# Shaping a minibinder for an MmcQ/YjbR family protein

The target is an MmcQ/YjbR family DNA-binding protein from Bacteroidota.

Target sequence: MVDVHTFKTLALALPDTEELPHFDRASFRWKKKIFATLRESDSLGMVQLSLTDQDVFCAFDSGQAFYPVPNAWGKGGSTFVNLSLVREDMLADALNCAYQNLISKHTAKGKKK

Starting binder, the first template: QISKSEIEEEILKELEIFFREQLKKAKNFEEAAEIAKFIVKIFPDPSVHKMARKLLREFEKKQ

Predicted structure:
Amino acid sequence: MVDVHTFKTLALALPDTEELPHFDRASFRWKKKIFATLRESDSLGMVQLSLTDQDVFCAFDSGQAFYPVPNAWGKGGSTFVNLSLVREDMLADALNCAYQNLISKHTAKGKKK
Amino acid sequence: QISKSEIEEEILKELEIFFREQLKKAKNFEEAAEIAKFIVKIFPDPSVHKMARKLLREFEKKQ
């Protein structure tokens, strides 16, 4: 079980990140691009994972704490995190993976000279 | 060390050796990912999970 404060602390501990409002939730961004969100009203987190990481996180606990968003975004790697069920160490790892996924995509995009 | 990871370091090293051997048999990334998912289901430990992700990323970079 992880509270909202801990989620925000873990997300903002990643270098050069910021929290900004995004519709009905908090968003966590690097270079204005979202790697995670948190809907505080029901403690529902979301992390933008690569498909590889999504599969492995969802396999860890049989999809209880980590499960794909049930739409086209989930097929792209967007993954819900149930803060009532997730372990803090697993959440910290997932947030870092989402952050690194965003940085990786940014670096690959800049590689086309 | 109390409740974050319960697996011994020696056992984790043996699991890493096993996973590296299984990855040598994988023909593509999809097979490698299936092996990683299997290992984390059998050994539901955060250190094993982190190790499995590390090795799968190494495999991906070599593709």

Every structure and binding outcome here is computed rather than measured.

## The loop and its flanking helices

Would the D45S variant be preferred over the template for engaging the target? Prediction: No, the template binds better. In the binder's loop, Asp45 only grazes target Phe60, yet serine leaves no reliable binding pose. So light a contact does not explain the loss.

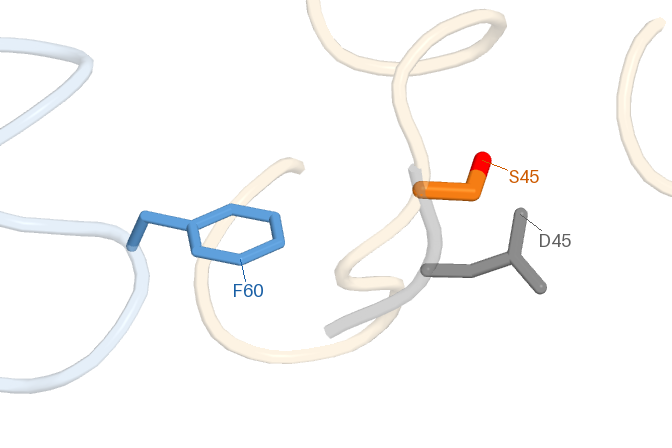
D45S beside target Phe60, with the old side chain gray, the new one orange and the target blue. Here and below, any dashes link polar atoms that lie close in one sampled model; the discussion ignores those that don't recur across predictions.

With H49A, is binding tightened or loosened? Prediction: Loosened, by the look of it. His49, on binder helix 3, packs against target Val56, Phe57, Phe60 and Met90 and hydrogen-bonds to the Val56 backbone. Alanine gives no dependable pose, probably because it can neither cover this hydrophobic patch nor make that bond.

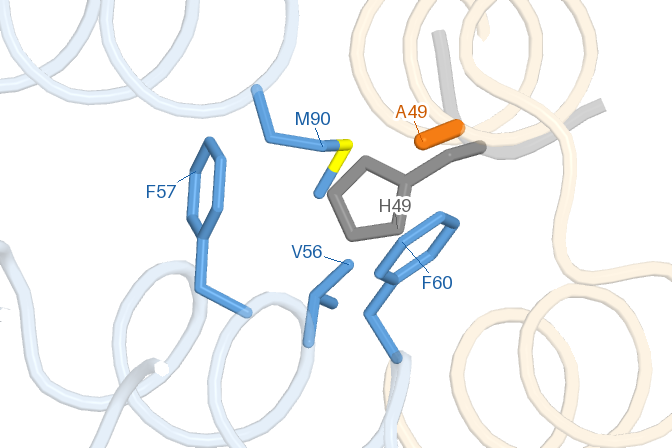
H49A with target Val56, Phe57, Phe60 and Met90.

Given K37M, does the binder hold the target more firmly? Prediction: No, about as firmly as before. On binder helix 2, methionine rests against target Asp55 and Ala59 as lysine does, suggesting that either long chain serves. Binder Lys50 gains packing on target Asp93, but the template stays.

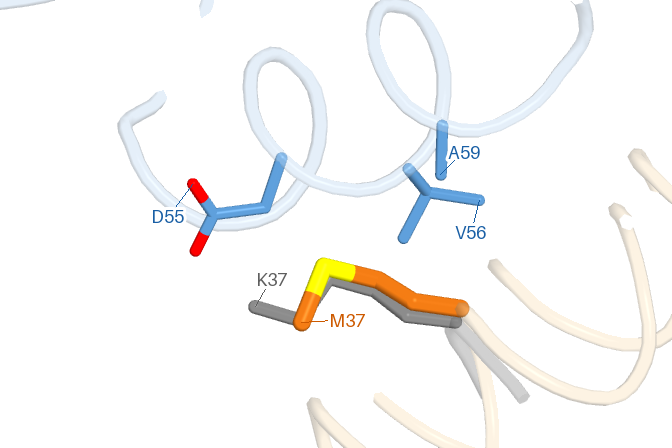
K37M with target Asp55, Val56 and Ala59.

Were the binder to carry P46A and H49S, how would it fare? Prediction: Likely worse than the template. Pro46, early in binder helix 3, lies against target Arg87, Asp89 and Met90, while binder His49 covers the hydrophobic patch. Shrinking both leaves the pose uncertain, and either could be responsible.

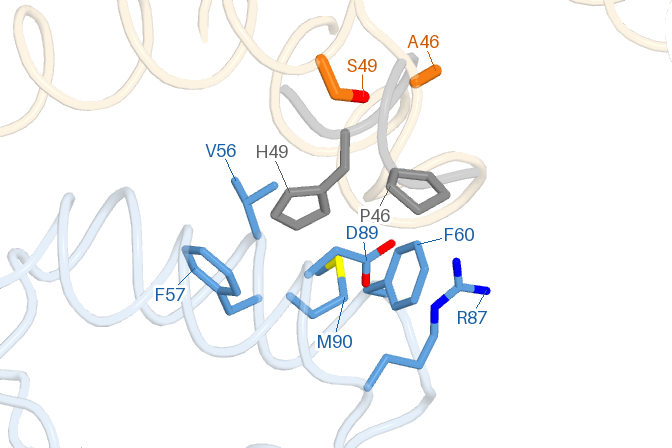
P46A and H49S laid onto the template's pose, near target Val56, Phe60, Arg87 and Met90.

Would K37N with H49E be preferred over the template? Prediction: No; neither binds better. The binder shifts, its Asn37 meeting target Phe60 and hydrogen-bonding to the target's Ala59 backbone. Its Glu49 trades the hydrophobic patch for a salt bridge with target Arg87, near the like charge of target Asp89. Binder Phe29 changes partners and Val40 loses its packing. Gains and losses may cancel, and neither replacement is kept.

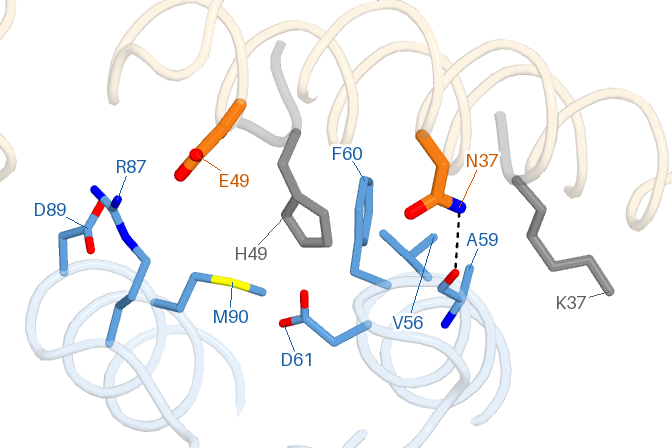
K37N and H49E with target Ala59, Phe60, Arg87 and Asp89.

With K37M and R53K, is binding tightened or loosened? Prediction: Apparently loosened. Arg53, on binder helix 3, lies across target Val56 and Phe57 and forms a salt bridge with target Asp93. The variant has no convincing pose. Since K37M alone is neutral, R53K seems costly in this setting.

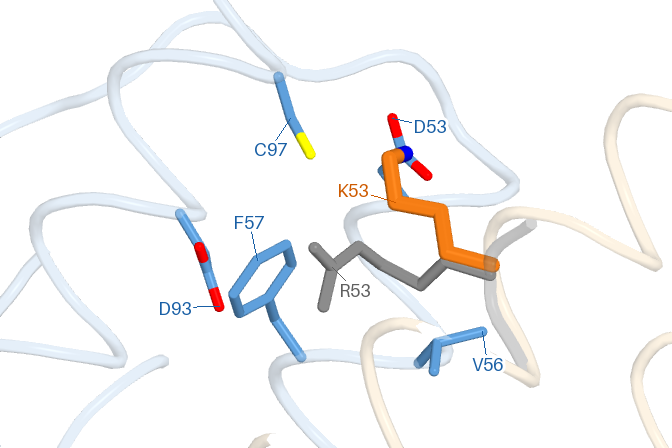
R53K laid onto the template's pose, near target Val56, Phe57 and Asp93.

Do A36G and P44K give a firmer hold? Prediction: No, about the same. Glycine gives up binder Ala36's faint contact with target Val56. In the loop, binder Pro44 just brushes target Phe60, whereas lysine hydrogen-bonds to that residue's backbone. Neither replacement goes forward.

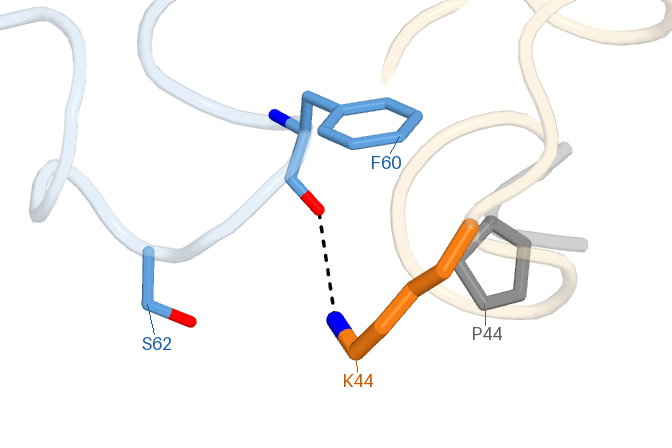
P44K with target Phe60 and Ser62.

How would a binder carrying V40P fare? Prediction: Likely worse than the template. Binder Val40 sits against target Val56 and Ala59, a good nonpolar match. Proline yields no reliable pose, plausibly because it interrupts the backbone hydrogen bonding of helix 2.

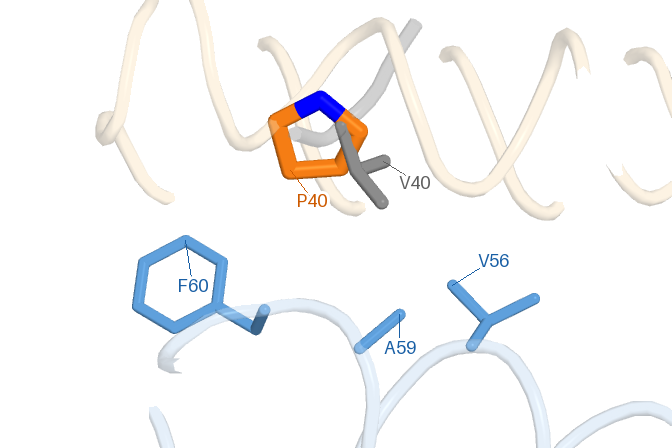
V40P with target Val56, Ala59 and Phe60.

Would H49L be preferred for engaging the target? Prediction: No, the template binds better. Leucine cannot reproduce binder His49's hydrogen bond to target Val56, and the pose becomes uncertain. Hydrophobicity alone appears insufficient here, despite the greasy surroundings.

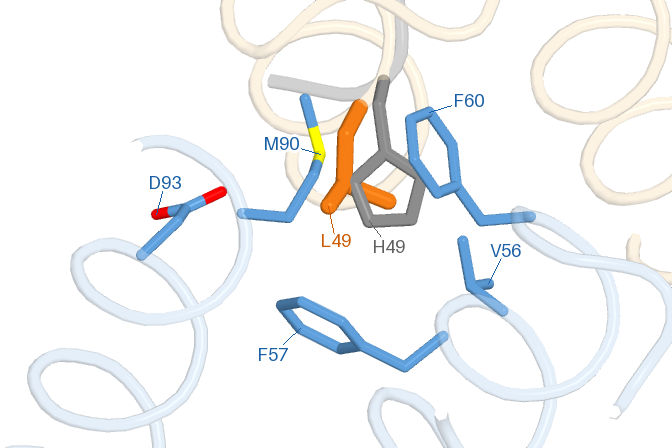
H49L with target Val56, Phe57, Phe60 and Met90.

With P46L, is binding tightened or loosened? Prediction: Tightened, by the look of it. Binder Leu46 keeps proline's contacts with target Asp89 and Met90 and exchanges Arg87 for Asp93, perhaps covering this surface better with its longer reach. Binder Pro44 gains a backbone hydrogen bond to target Arg87, while binder Lys50 swaps its salt bridge with target Asp93 for packing. This variant becomes the template.

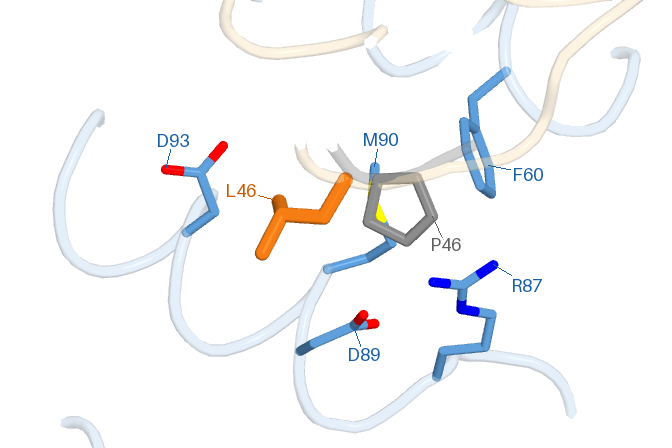
P46L with target Arg87, Asp89, Met90 and Asp93.

Given P44F and D45Q, does the binder hold on more firmly? Prediction: No, far less firmly. In the template, binder Pro44 packs against target Phe60 and bonds to target Arg87, while binder Asp45 skims Phe60. The variant has no dependable pose. The loop may change shape, though the replacements' effects cannot be separated.

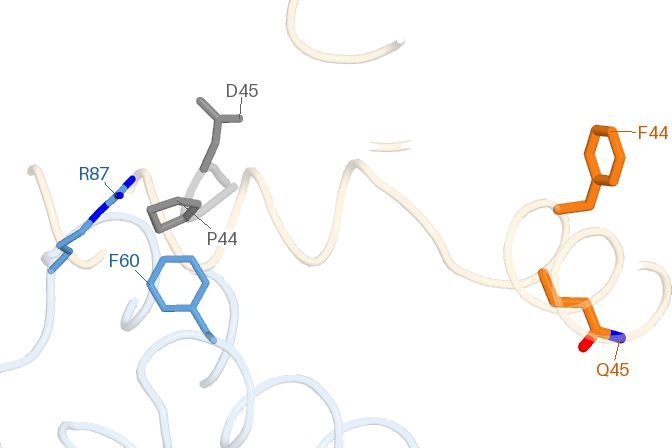
P44F and D45Q laid onto the template's pose, near target Phe60 and Arg87.

## The helix faces along the target's aspartates

Were the binder to carry K37F and R53E, how would it fare? Prediction: Likely far worse than the template. Binder Lys37 and Arg53 form salt bridges with target Asp55 and Asp93, respectively. No credible pose remains, probably because removing positive charges and adding a negative one suits this acidic surface poorly.

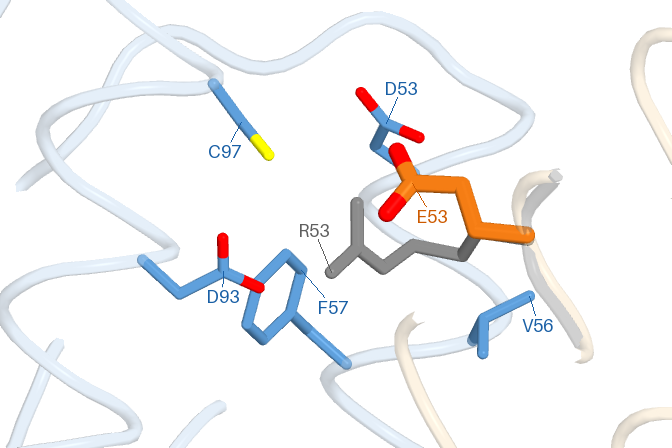
R53E laid onto the template's pose, near target Asp53, Val56, Phe57 and Asp93.

Would I2M with F29Y be preferred over the template? Prediction: Yes, it binds far better. On binder helix 2, Tyr29 keeps phenylalanine's packing against target Thr52 and adds a hydrogen bond to target Asp55, a natural partner for its hydroxyl. Binder position 2 makes no lasting contact before or after, so tyrosine is the likelier contributor, though it is never tested alone. Both replacements enter the template.

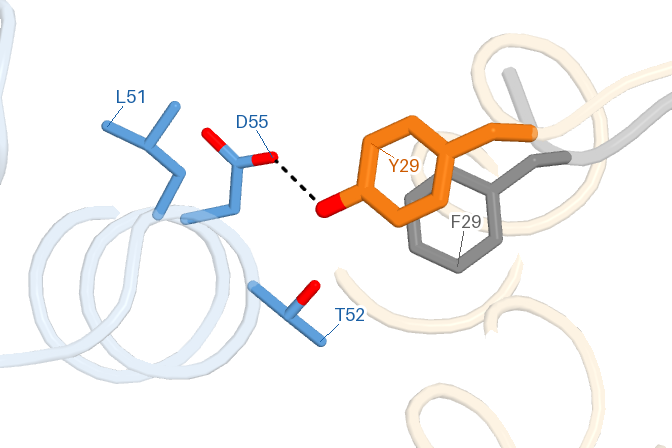
F29Y with target Leu51, Thr52 and Asp55.

With A33W and K50A, is binding tightened or loosened? Prediction: Greatly loosened, it seems. Binder Ala33 lightly touches target Asp55, and binder Lys50 leans on target Asp93. The variant cannot be placed reliably. Tryptophan may crowd the helix 2 face, alanine may remove useful contact and charge from helix 3, or both.

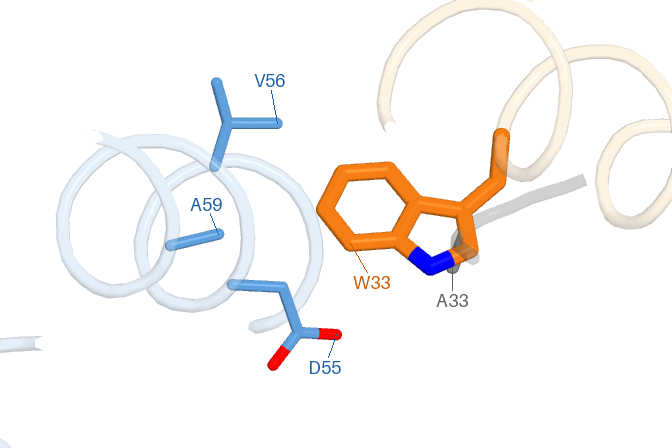
A33W with target Asp55, Val56 and Ala59.

Do L56M and R57L give a firmer hold? Prediction: No, a much weaker one. Late in helix 3, binder Leu56 rests on target Thr52, and binder Arg57 forms a salt bridge with target Asp53. The variant lacks a trustworthy pose. Losing that charge pair is a plausible cause, but methionine could contribute.

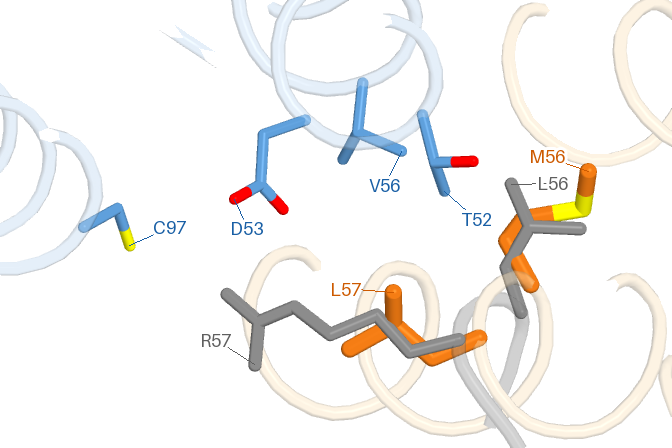
L56M and R57L with target Thr52, Asp53, Val56 and Cys97.

## The middle of helix 3

How would a binder carrying H49N and R53K fare? Prediction: Likely better than the template. Of histidine's contacts, binder Asn49 retains only target Met90. Binder Lys53 keeps arginine's packing on target Asp53, Val56 and Phe57 and its salt bridge to Asp93, loses the bridge to Asp53, and reaches target Cys97. These contacts do not readily explain the gain. Since R53K fares worse alongside K37M on the starting template, its value may depend on its neighbors. Both replacements are kept.

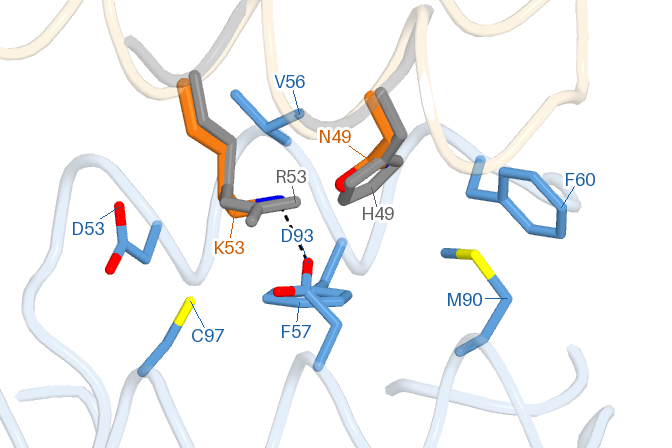
H49N and R53K with target Asp53, Val56, Phe57, Met90, Asp93 and Cys97.

Would N49Y be preferred for engaging the target? Prediction: No, the template binds far better. Binder Asn49 sits against target Met90, whereas tyrosine gives no convincing pose. Its ring may be too large for the site.

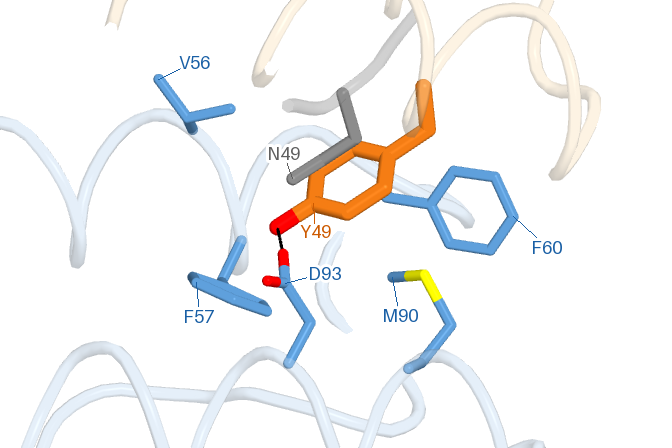
N49Y with target Val56, Phe57, Phe60 and Met90.

With K50R, is binding tightened or loosened? Prediction: Seemingly neither. Binder Arg50 keeps lysine's packing on target Asp93 and adds a salt bridge to it, but binder Lys53 loses touch with target Cys97. The changes may offset each other, and the template stays.

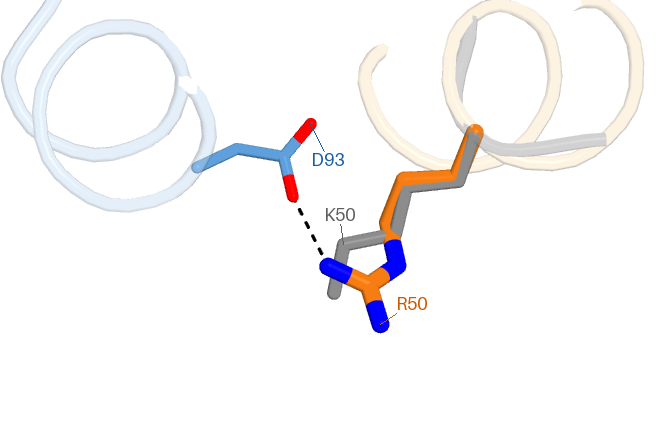
K50R with target Asp93.

## The whole interface

The best design carries I2M, F29Y, P46L, H49N and R53K. It has a confidently modelled interface and is predicted to bind far better than the starting binder.

Final sequence: QMSKSEIEEEILKELEIFFREQLKKAKNYEEAAEIAKFIVKIFPDLSVNKMAKKLLREFEKKQ

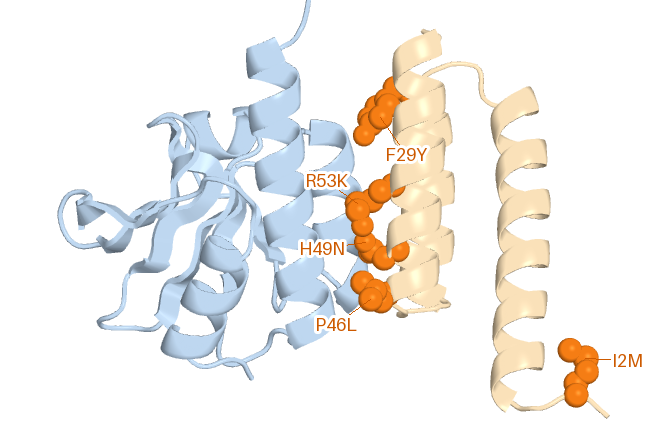
The final complex, with the target pale blue, the binder pale orange and side chains that differ from the start as orange spheres.

The predictions favor a binder that covers the target's hydrophobic patch and offers positive or hydrogen-bonding side chains to the surrounding aspartates. On binder helix 2, that means a ring with a hydroxyl at 29 for target Thr52 and Asp55, a long chain such as lysine at 37, and nonpolar valine at 40 for target Val56 and Ala59. The binder's loop does well with Pro44 and Asp45.

On binder helix 3, they favor leucine at 46 against target Met90 and a modestly sized polar residue at 49, best as asparagine paired with lysine at 53. Long, positive side chains at 50, 53 and 57 suit target Asp93 and Asp53.

They disfavor proline at binder position 40, serine at 45, and alanine, leucine or tyrosine at 49. Paired replacements also caution, less specifically, against bulky rings at 33, 37 or 44 and against stripping positive charge from the face that meets the aspartates.